Designing a minibinder against a ribonuclease P subunit p14-like protein

The target is ribonuclease P protein subunit p14-like isoform X1 from Priapulus caudatus, or possibly one domain of it. The binder is a 70-residue miniprotein that presents two helices to it.

Target sequence: MYERRVITKSEFHYMRVSLDVQNPAKALPVELTNVYFKQAVTAALTRLFGDIGGAMVAVDVLKYNEGDRSAILRVHSHNLVKLWSALTLTDRYMSRKCAFRVHQVSPYLMGLAVNSREYEHT

Starting binder sequence: GKEGEEEKEERKEKIERAIRANEEILERFEEELKEAKEDGDEEMREDLEELIENAEDFMEYLRSRLRKLS

Folding the sequences together gives this model.
Amino acid sequence: MYERRVITKSEFHYMRVSLDVQNPAKALPVELTNVYFKQAVTAALTRLFGDIGGAMVAVDVLKYNEGDRSAILRVHSHNLVKLWSALTLTDRYMSRKCAFRVHQVSPYLMGLAVNSREYEHT
Amino acid sequence: GKEGEEEKEERKEKIERAIRANEEILERFEEELKEAKEDGDEEMREDLEELIENAEDFMEYLRSRLRKLS
């Protein structure tokens, strides 16, 4: 007799992501906002999938930190790879060169390092 | 319609870049899967195996779109 573990498929995945923008010392106040961040994510999806296809990938911005332009994104698990690919392809938004960096991915919100504990340096 | 040759080449290049991005994502998933197996983390292992399948399915979709752009 063996003990069965309950394995529950996660409905959502969470990504900790930041947006690097060219010449950050001269960033406009609007470029620091969560609205700008969300619009850049939406534009990335539209660019890869078109208006209709991009709109079908629902993304929630749960926590946004203006200090380092980072956020936690929530997405249905089946759309995680689509979102990640779209973010990876981003090289500009609103005529500014930019790049998304994906720091962590987890099926649990508590599984993310919401503090600066990611291994980005070195 | 009346799509120019430049627009078709732009779409092909975009898809090719998406394929490369997806390959990088697969590499990260496979590294994490190796760690989950070593740690005996069964929930993470199951999750990562499903994510890898999703990424492989998306890769096949992208390759199919690329083949249709002659």
């Amino acid at each position: 007799m063996y003990e069965r573990r309950v394995i529950t498929k996660s409905e959502f995945h969470y990504m900790r992501v930041s947006l690097d923008v060219q010449n950050p010392a001269k960033a406009l106040p609007v470029e620091l906002t969560n609205v700008y961040f969300k619009q850049a994510v939406t534009a990335a999806l539209t660019r890869l999938f078109g208006d209709i296809g991009g709109a079908m990938v629902a993304v929630d911005v749960l926590k946004y930190n203006e200090g380092d332009r980072s956020a936690i994104l929530r997405v249905h698990s089946h759309n995680l790879v689509k979102l990640w690919s779209a973010l990876t392809l981003t090289d500009r938004y609103m005529s500014r060169k930019c790049a998304f960096r994906v720091h962590q991915v987890s099926p649990y919100l508590m599984g993310l390092a919401v503090n600066s504990r990611e291994y980005e340096h070195t | 319609g009346k799509e120019g040759e430049e627009e078709k080449e732009e779409r092909k290049e975009k898809i090719e870049r998406a394929i490369r991005a997806n390959e990088e994502i697969l590499e990260r998933f496979e590294e994490e899967l190796k760690e989950a197996k070593e740690d005996g983390d069964e929930e993470m292992r199951e999750d990562l195996e499903e994510l890898i399948e999703n990424a492989e399915d998306f890769m096949e979709y992208l390759r199919s779109r690329l083949r249709k752009l002659s």

The site on the target is mostly helical, comprising Arg47 to Phe49 and a stretch from Ser77 to Leu89, with strand residues such as His13 and loop residues such as Pro107 and Tyr108 alongside. All structures and outcomes described here are computed, not measured. Each mutant is compared with the parent sequence, meaning the best binder design up to that point.

1. The Arg28Trp/Phe29Pro mutant is inferior by the score. In the parent sequence, both residues of the binder's first helix rest against the target's Trp84, and Phe29 also reaches Leu80 and Val81. The mutant cannot be placed reliably on the target. Proline lacks the amide hydrogen needed for helical hydrogen bonding and is a plausible cause, although the edits are not separated here. Neither is kept.

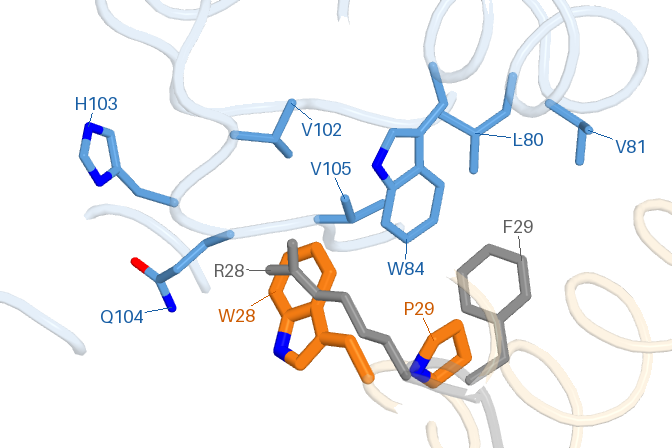
Arg28Trp/Phe29Pro near the target's Leu80, Val81 and Trp84, with old side chains in gray, new ones in orange and target residues in blue. These views use one predicted model apiece and draw its polar contacts as dashes; a bond that most other predictions lack is treated as absent in the text.

2. Phe29Tyr comes out behind in the prediction. The edit adds only a hydroxyl to the ring that meets the target's Leu80, Val81 and Trp84, yet the binding arrangement becomes uncertain. This nonpolar patch may offer neither room nor a hydrogen-bonding partner for the hydroxyl. Phe29 stays.

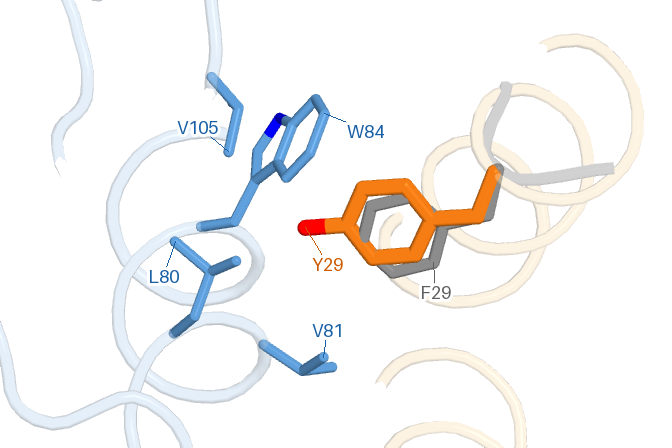
Phe29Tyr, laid onto the earlier design's pose, with the target's Leu80, Val81, Trp84 and Val105.

3. Ala21Val is predicted to boost binding greatly. Alanine at this first-helix position reaches only the target's Thr88, whereas valine also contacts Ser85 and Leu89. Its additional methyl groups probably fill space left open against the target helix. That appears to outweigh the loss of contacts from the binder's Met44 and Ala55 to the target's Pro107 and Val81, respectively. The mutant becomes the parent sequence.

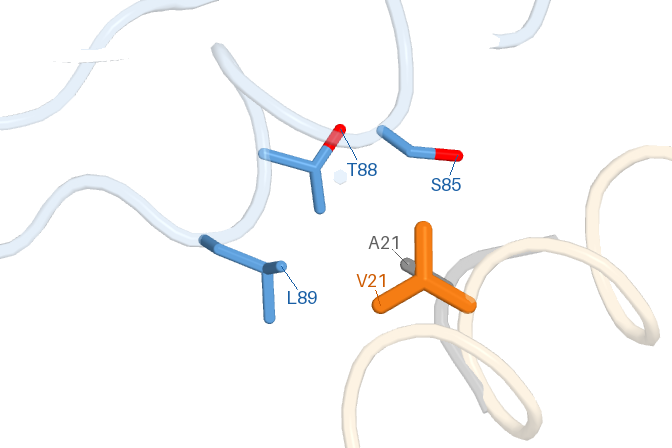
Ala21Val beside the target's Ser85, Thr88 and Leu89.

4. Leu51Trp scores far below the parent sequence. Leucine, on the binder's second helix, sits against the target's His13 and Leu80; with tryptophan, no dependable model of the complex emerges. The rigid indole is probably too large for this space, and the edit is discarded.

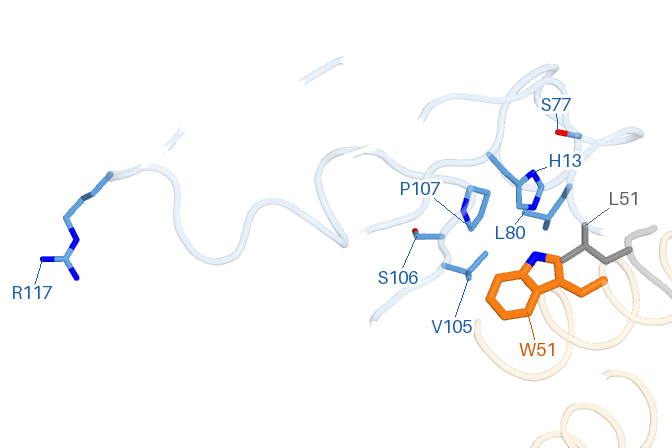
Leu51Trp among the target's His13, Ser77, Leu80 and Pro107.

5. Arg17Trp/Arg65Glu is predicted to diminish binding sharply. Tryptophan retains the contact that Arg17 makes with the target's Leu89. On the second helix, however, Arg65 donates a hydrogen bond to the backbone of the target's Leu48, while glutamate, which cannot act as such a donor, finds no lasting partner. This loss may explain the result, but the tryptophan could contribute too. Both arginines remain.

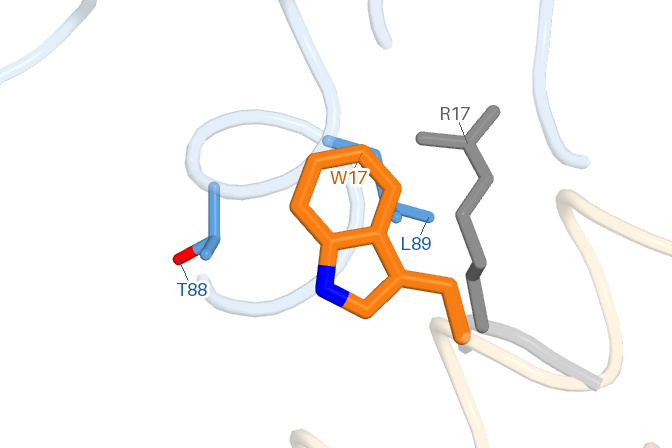
Arg17Trp next to the target's Thr88 and Leu89.

6. With Ala18Gly, the design falls far behind in the prediction. The binder's alanine only grazes the target's Leu48 and Leu89, and glycine keeps just the faint contact with Leu89. So small a change in contacts hardly explains the size of the effect. Glycine's flexibility may destabilize the first helix, close to Val21. Alanine is retained.

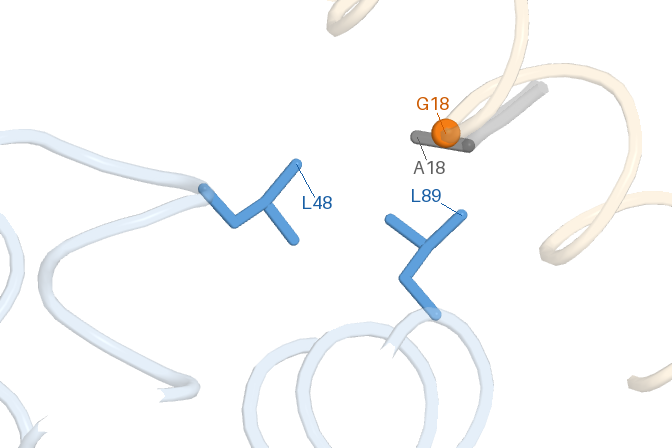
Ala18Gly with the target's Leu48 and Leu89.

7. Asn54Asp scores about level with the parent sequence. Both side chains lie against the target's His78 from the second helix. They are nearly identical in shape, and the added negative charge seems to make little difference here. The edit is not adopted.

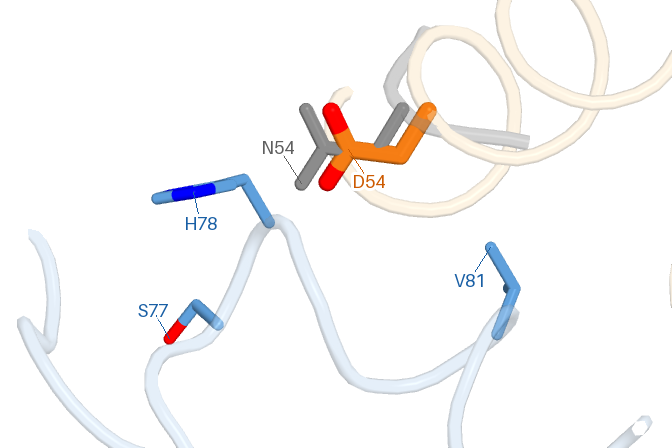
Asn54Asp near the target's Ser77, His78 and Val81.

8. The Arg17His/Glu46Ala mutant is inferior by the score. Histidine still meets the target's Leu89, binder position 46 has no persistent target contact in either form, and the binder's Met44 even regains the target's Pro107. These contacts do not account for the decline. Arginine's reach or charge may matter, but the edits cannot be judged separately, and both are dropped.

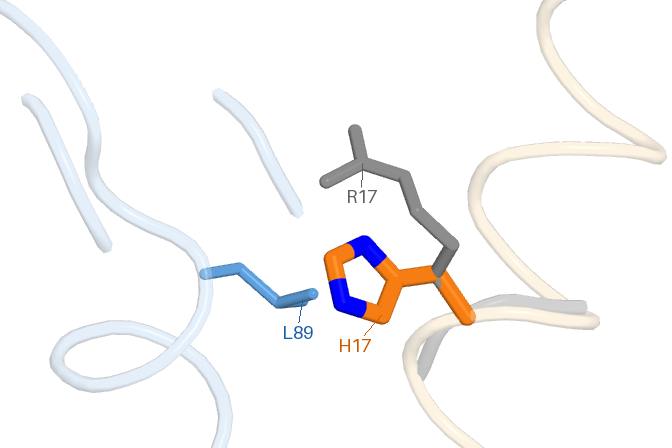
Arg17His beside the target's Leu89.

9. Asp47Tyr scores far below the parent sequence. The binder's Asp47, on the second helix, hydrogen bonds to the target's His13 and lies against Pro107. With tyrosine, the binder's position is no longer predicted with confidence. A bulky ring probably cannot reproduce the short polar link that a carboxylate makes to histidine, and aspartate stays.

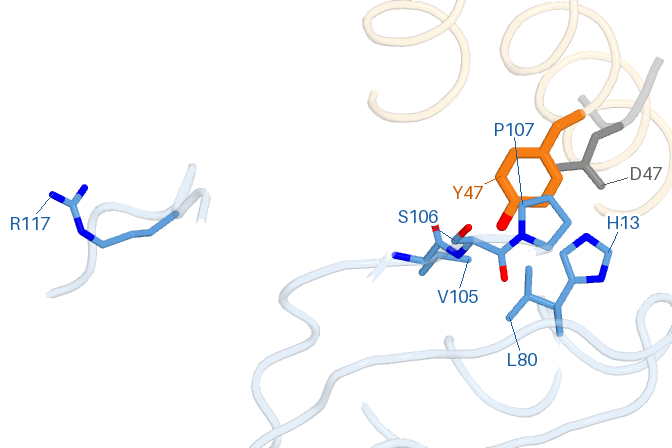
Asp47Tyr with the target's His13, Leu80 and Pro107.

10. Arg17Phe/Asn22His is predicted to diminish binding severely. In the parent sequence, Arg17 contacts the target's Leu89, and Asn22 brushes Val81 and Ser85. The mutant has no reliable placement, so its contacts cannot be interpreted. Either new ring could crowd the first helix against the target, and neither edit is kept.

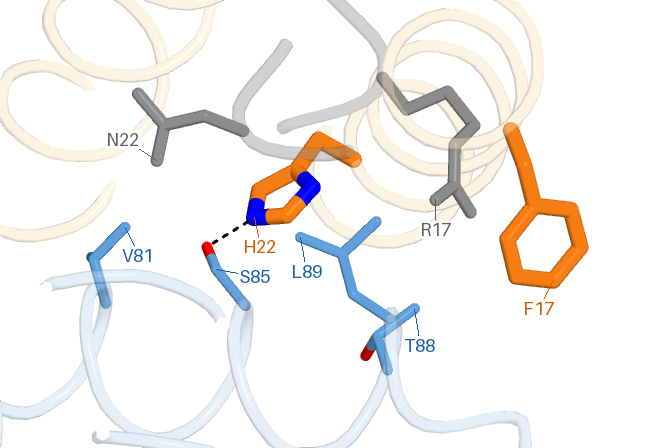
Arg17Phe/Asn22His facing the target's Val81, Ser85, Thr88 and Leu89.

11. Phe29Leu/Leu51Val comes out ahead in the prediction. Leucine at 29 keeps the target's Trp84 but gives up Val81, while valine at 51 preserves the contacts with His13 and Leu80. Elsewhere, the binder's Ile25, Met44 and Ala55 gain the target's Ser85, Pro107 and Val81, respectively, although the binder's Phe58 loses Val81. The smaller hydrophobic side chains may let both helices settle more closely. Neither edit can be credited alone, and the pair enters the parent sequence.

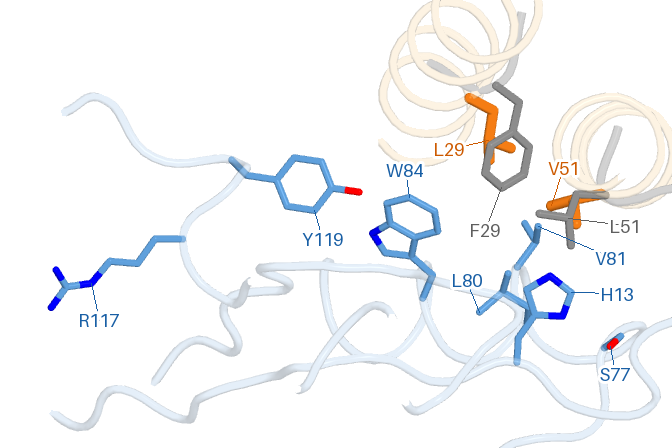
Phe29Leu/Leu51Val with the target's His13, Leu80, Val81 and Trp84.

12. By the score, Glu43Val/Ala55Met is markedly inferior. On the parent's second helix, Glu43 hydrogen bonds to the target's Tyr108 and Ala55 nestles against Val81. The mutant yields no trustworthy arrangement. Valine cannot form that hydrogen bond, and methionine may be too long for a space that suits a methyl group, so either could be responsible. Both are set aside.

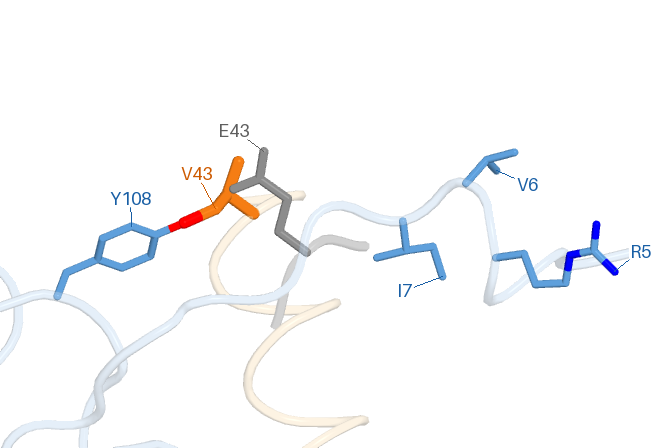
Glu43Val near the target's Arg5, Val6, Ile7 and Tyr108.

13. Glu32Val/Asp47Thr falls well behind in the prediction. Binder position 32 makes no consistent target contact before or after. Threonine at 47 stays against the target's Pro107 but loses the hydrogen bond to His13. The binder's Val51 also loses His13, while its Ile25 picks up the target's Val81. Together with Asp47Tyr, this suggests that the link to His13 matters, though a cost from Glu32Val is not excluded. The parent sequence is unchanged.

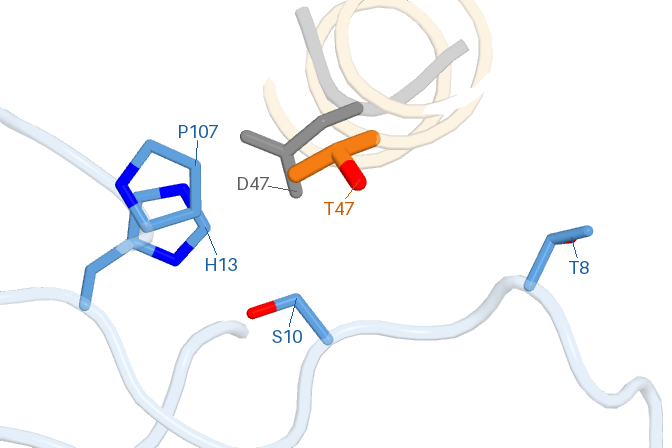
Asp47Thr with the target's Thr8, Ser10, His13 and Pro107.

14. The Asn22Val/Glu50Asn mutant is superior by the score. In the current parent sequence, Asn22 hydrogen bonds to the target's Ser85 and Glu50 forms a salt bridge with the target's Lys9. Both interactions disappear: valine only skims Val81 and Ser85, and asparagine has no regular partner. The binder's Ile25 gains the target's Val81, which may indicate a closer hydrophobic fit, but the contacts explain the improvement only in part. Both edits are carried forward, with their separate contributions unknown.

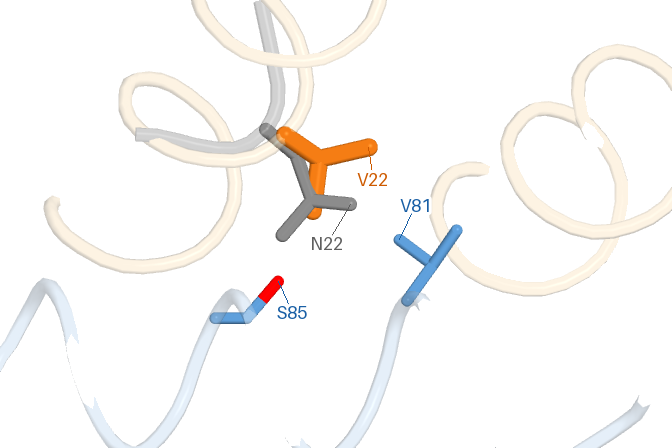
Asn22Val beside the target's Val81 and Ser85.

15. Ala55Glu is predicted to diminish binding greatly. Glutamate contacts the target's Val81 as alanine does, but the binder shifts, and its Phe58 now meets Val81 as well. A longer, charged side chain against this nonpolar residue probably displaces the second helix. A shortage of room would also fit the earlier mutant containing Ala55Met. Alanine stays.

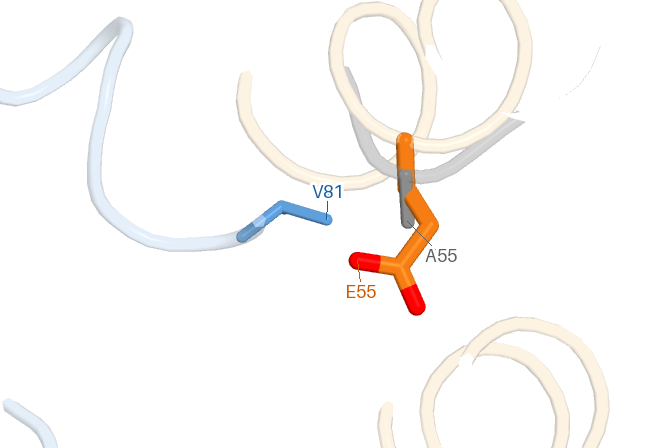
Ala55Glu against the target's Val81.

16. Arg28Trp/Glu43Ile comes out roughly even in the prediction. Tryptophan keeps arginine's contact with the target's Trp84, extends to Arg117 and Tyr119, and hydrogen bonds to the backbone of Glu118. The binder's Glu32 also reaches the target's Arg117, while isoleucine at 43 loses glutamate's now marginal contact with Tyr108. The added contacts bring no net benefit, and the edits are not adopted. Their tolerance does point toward proline as the difficulty in the first mutant, and toward methionine in the twelfth.

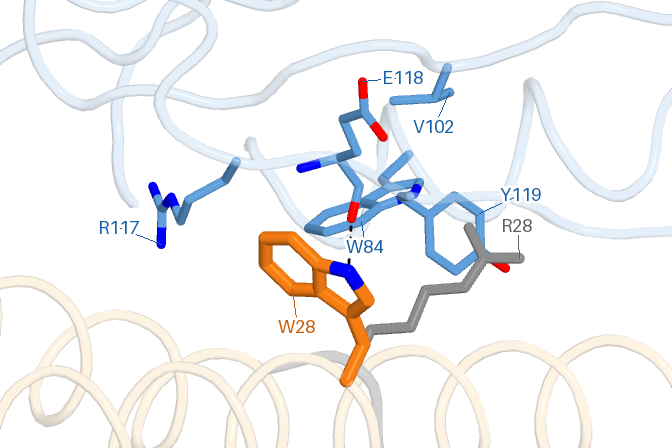
Arg28Trp with the target's Trp84, Arg117, Glu118 and Tyr119.

17. Ile25Met/Glu43Leu scores below the parent sequence. Isoleucine at 25 spans the target's Val81, Trp84 and Ser85, whereas methionine misses Ser85. Leucine at 43 trades a faint contact with the target's Tyr108 for one with Ile7, and the binder's Phe58 gains the target's Val81. Flexible methionine may fit the helical surface less well than branched isoleucine, though its effect is not isolated. Neither edit is kept.

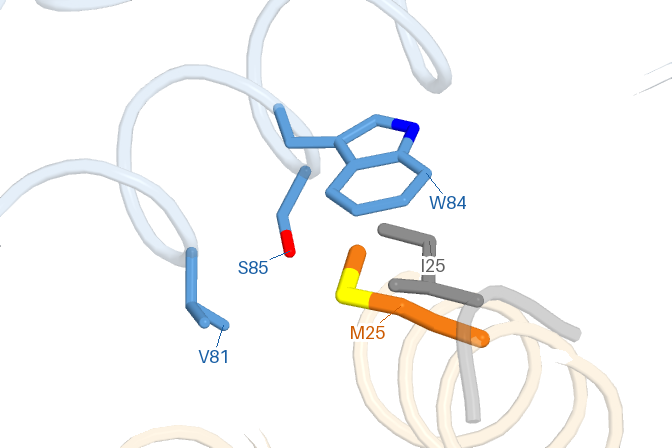
Ile25Met beside the target's Val81, Trp84 and Ser85.

The best design overall is the fourteenth mutant, which carries Ala21Val/Asn22Val/Phe29Leu/Glu50Asn/Leu51Val. It scores far above the starting design, and its interface is predicted with confidence.

Final binder sequence: GKEGEEEKEERKEKIERAIRVVEEILERLEEELKEAKEDGDEEMREDLENVIENAEDFMEYLRSRLRKLS

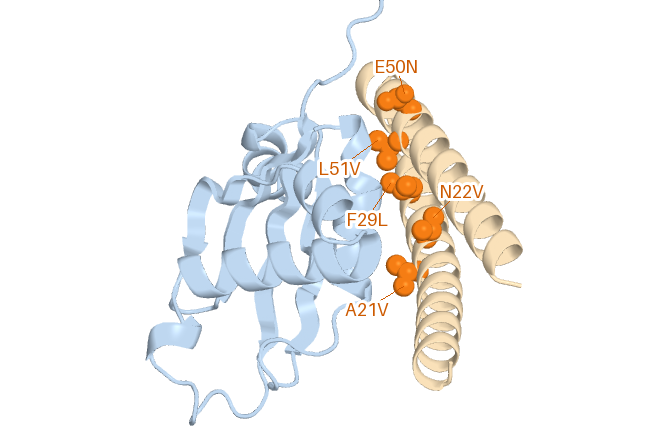
The whole final complex, with the target in pale blue, the binder in pale orange and the side chains that differ from the start as orange spheres.

The predictions favor a binder that covers the target's helix from Leu80 to Leu89 with modestly sized hydrophobic side chains. On the binder's first helix, Val21 is the clearest individual gain, meeting the target's Ser85, Thr88 and Leu89. Branched Ile25 spans the target's Val81, Trp84 and Ser85, and the binder's Arg28 and Leu29 also lie against Trp84. On the second helix, the favored arrangement has compact Val51 against the target's His13 and Leu80, and small Ala55 against Val81. The binder's Phe58 covers the target's Phe49 and Lys82, and its Met44 meets Pro107, although neither position is tested by an edit.

Among polar residues, the predictions favor keeping the binder's Asp47 for its hydrogen bond to the target's His13. The binder's Lys14, also untested, bonds to the backbone of the target's Arg47. The binder's Arg17, beside the target's Leu89, and its Arg65 are best retained, with the caveat that they change only in paired edits. The bonds to the target's Ser85 and Lys9 appear dispensable, and binder positions 28, 43 and 54 tolerate some variation.

The predictions disfavor glycine at binder position 18, tyrosine and probably proline at 29, large aromatic rings at 47 and 51, and long or charged side chains at 55. Close fit appears to count for more on this target than added bulk.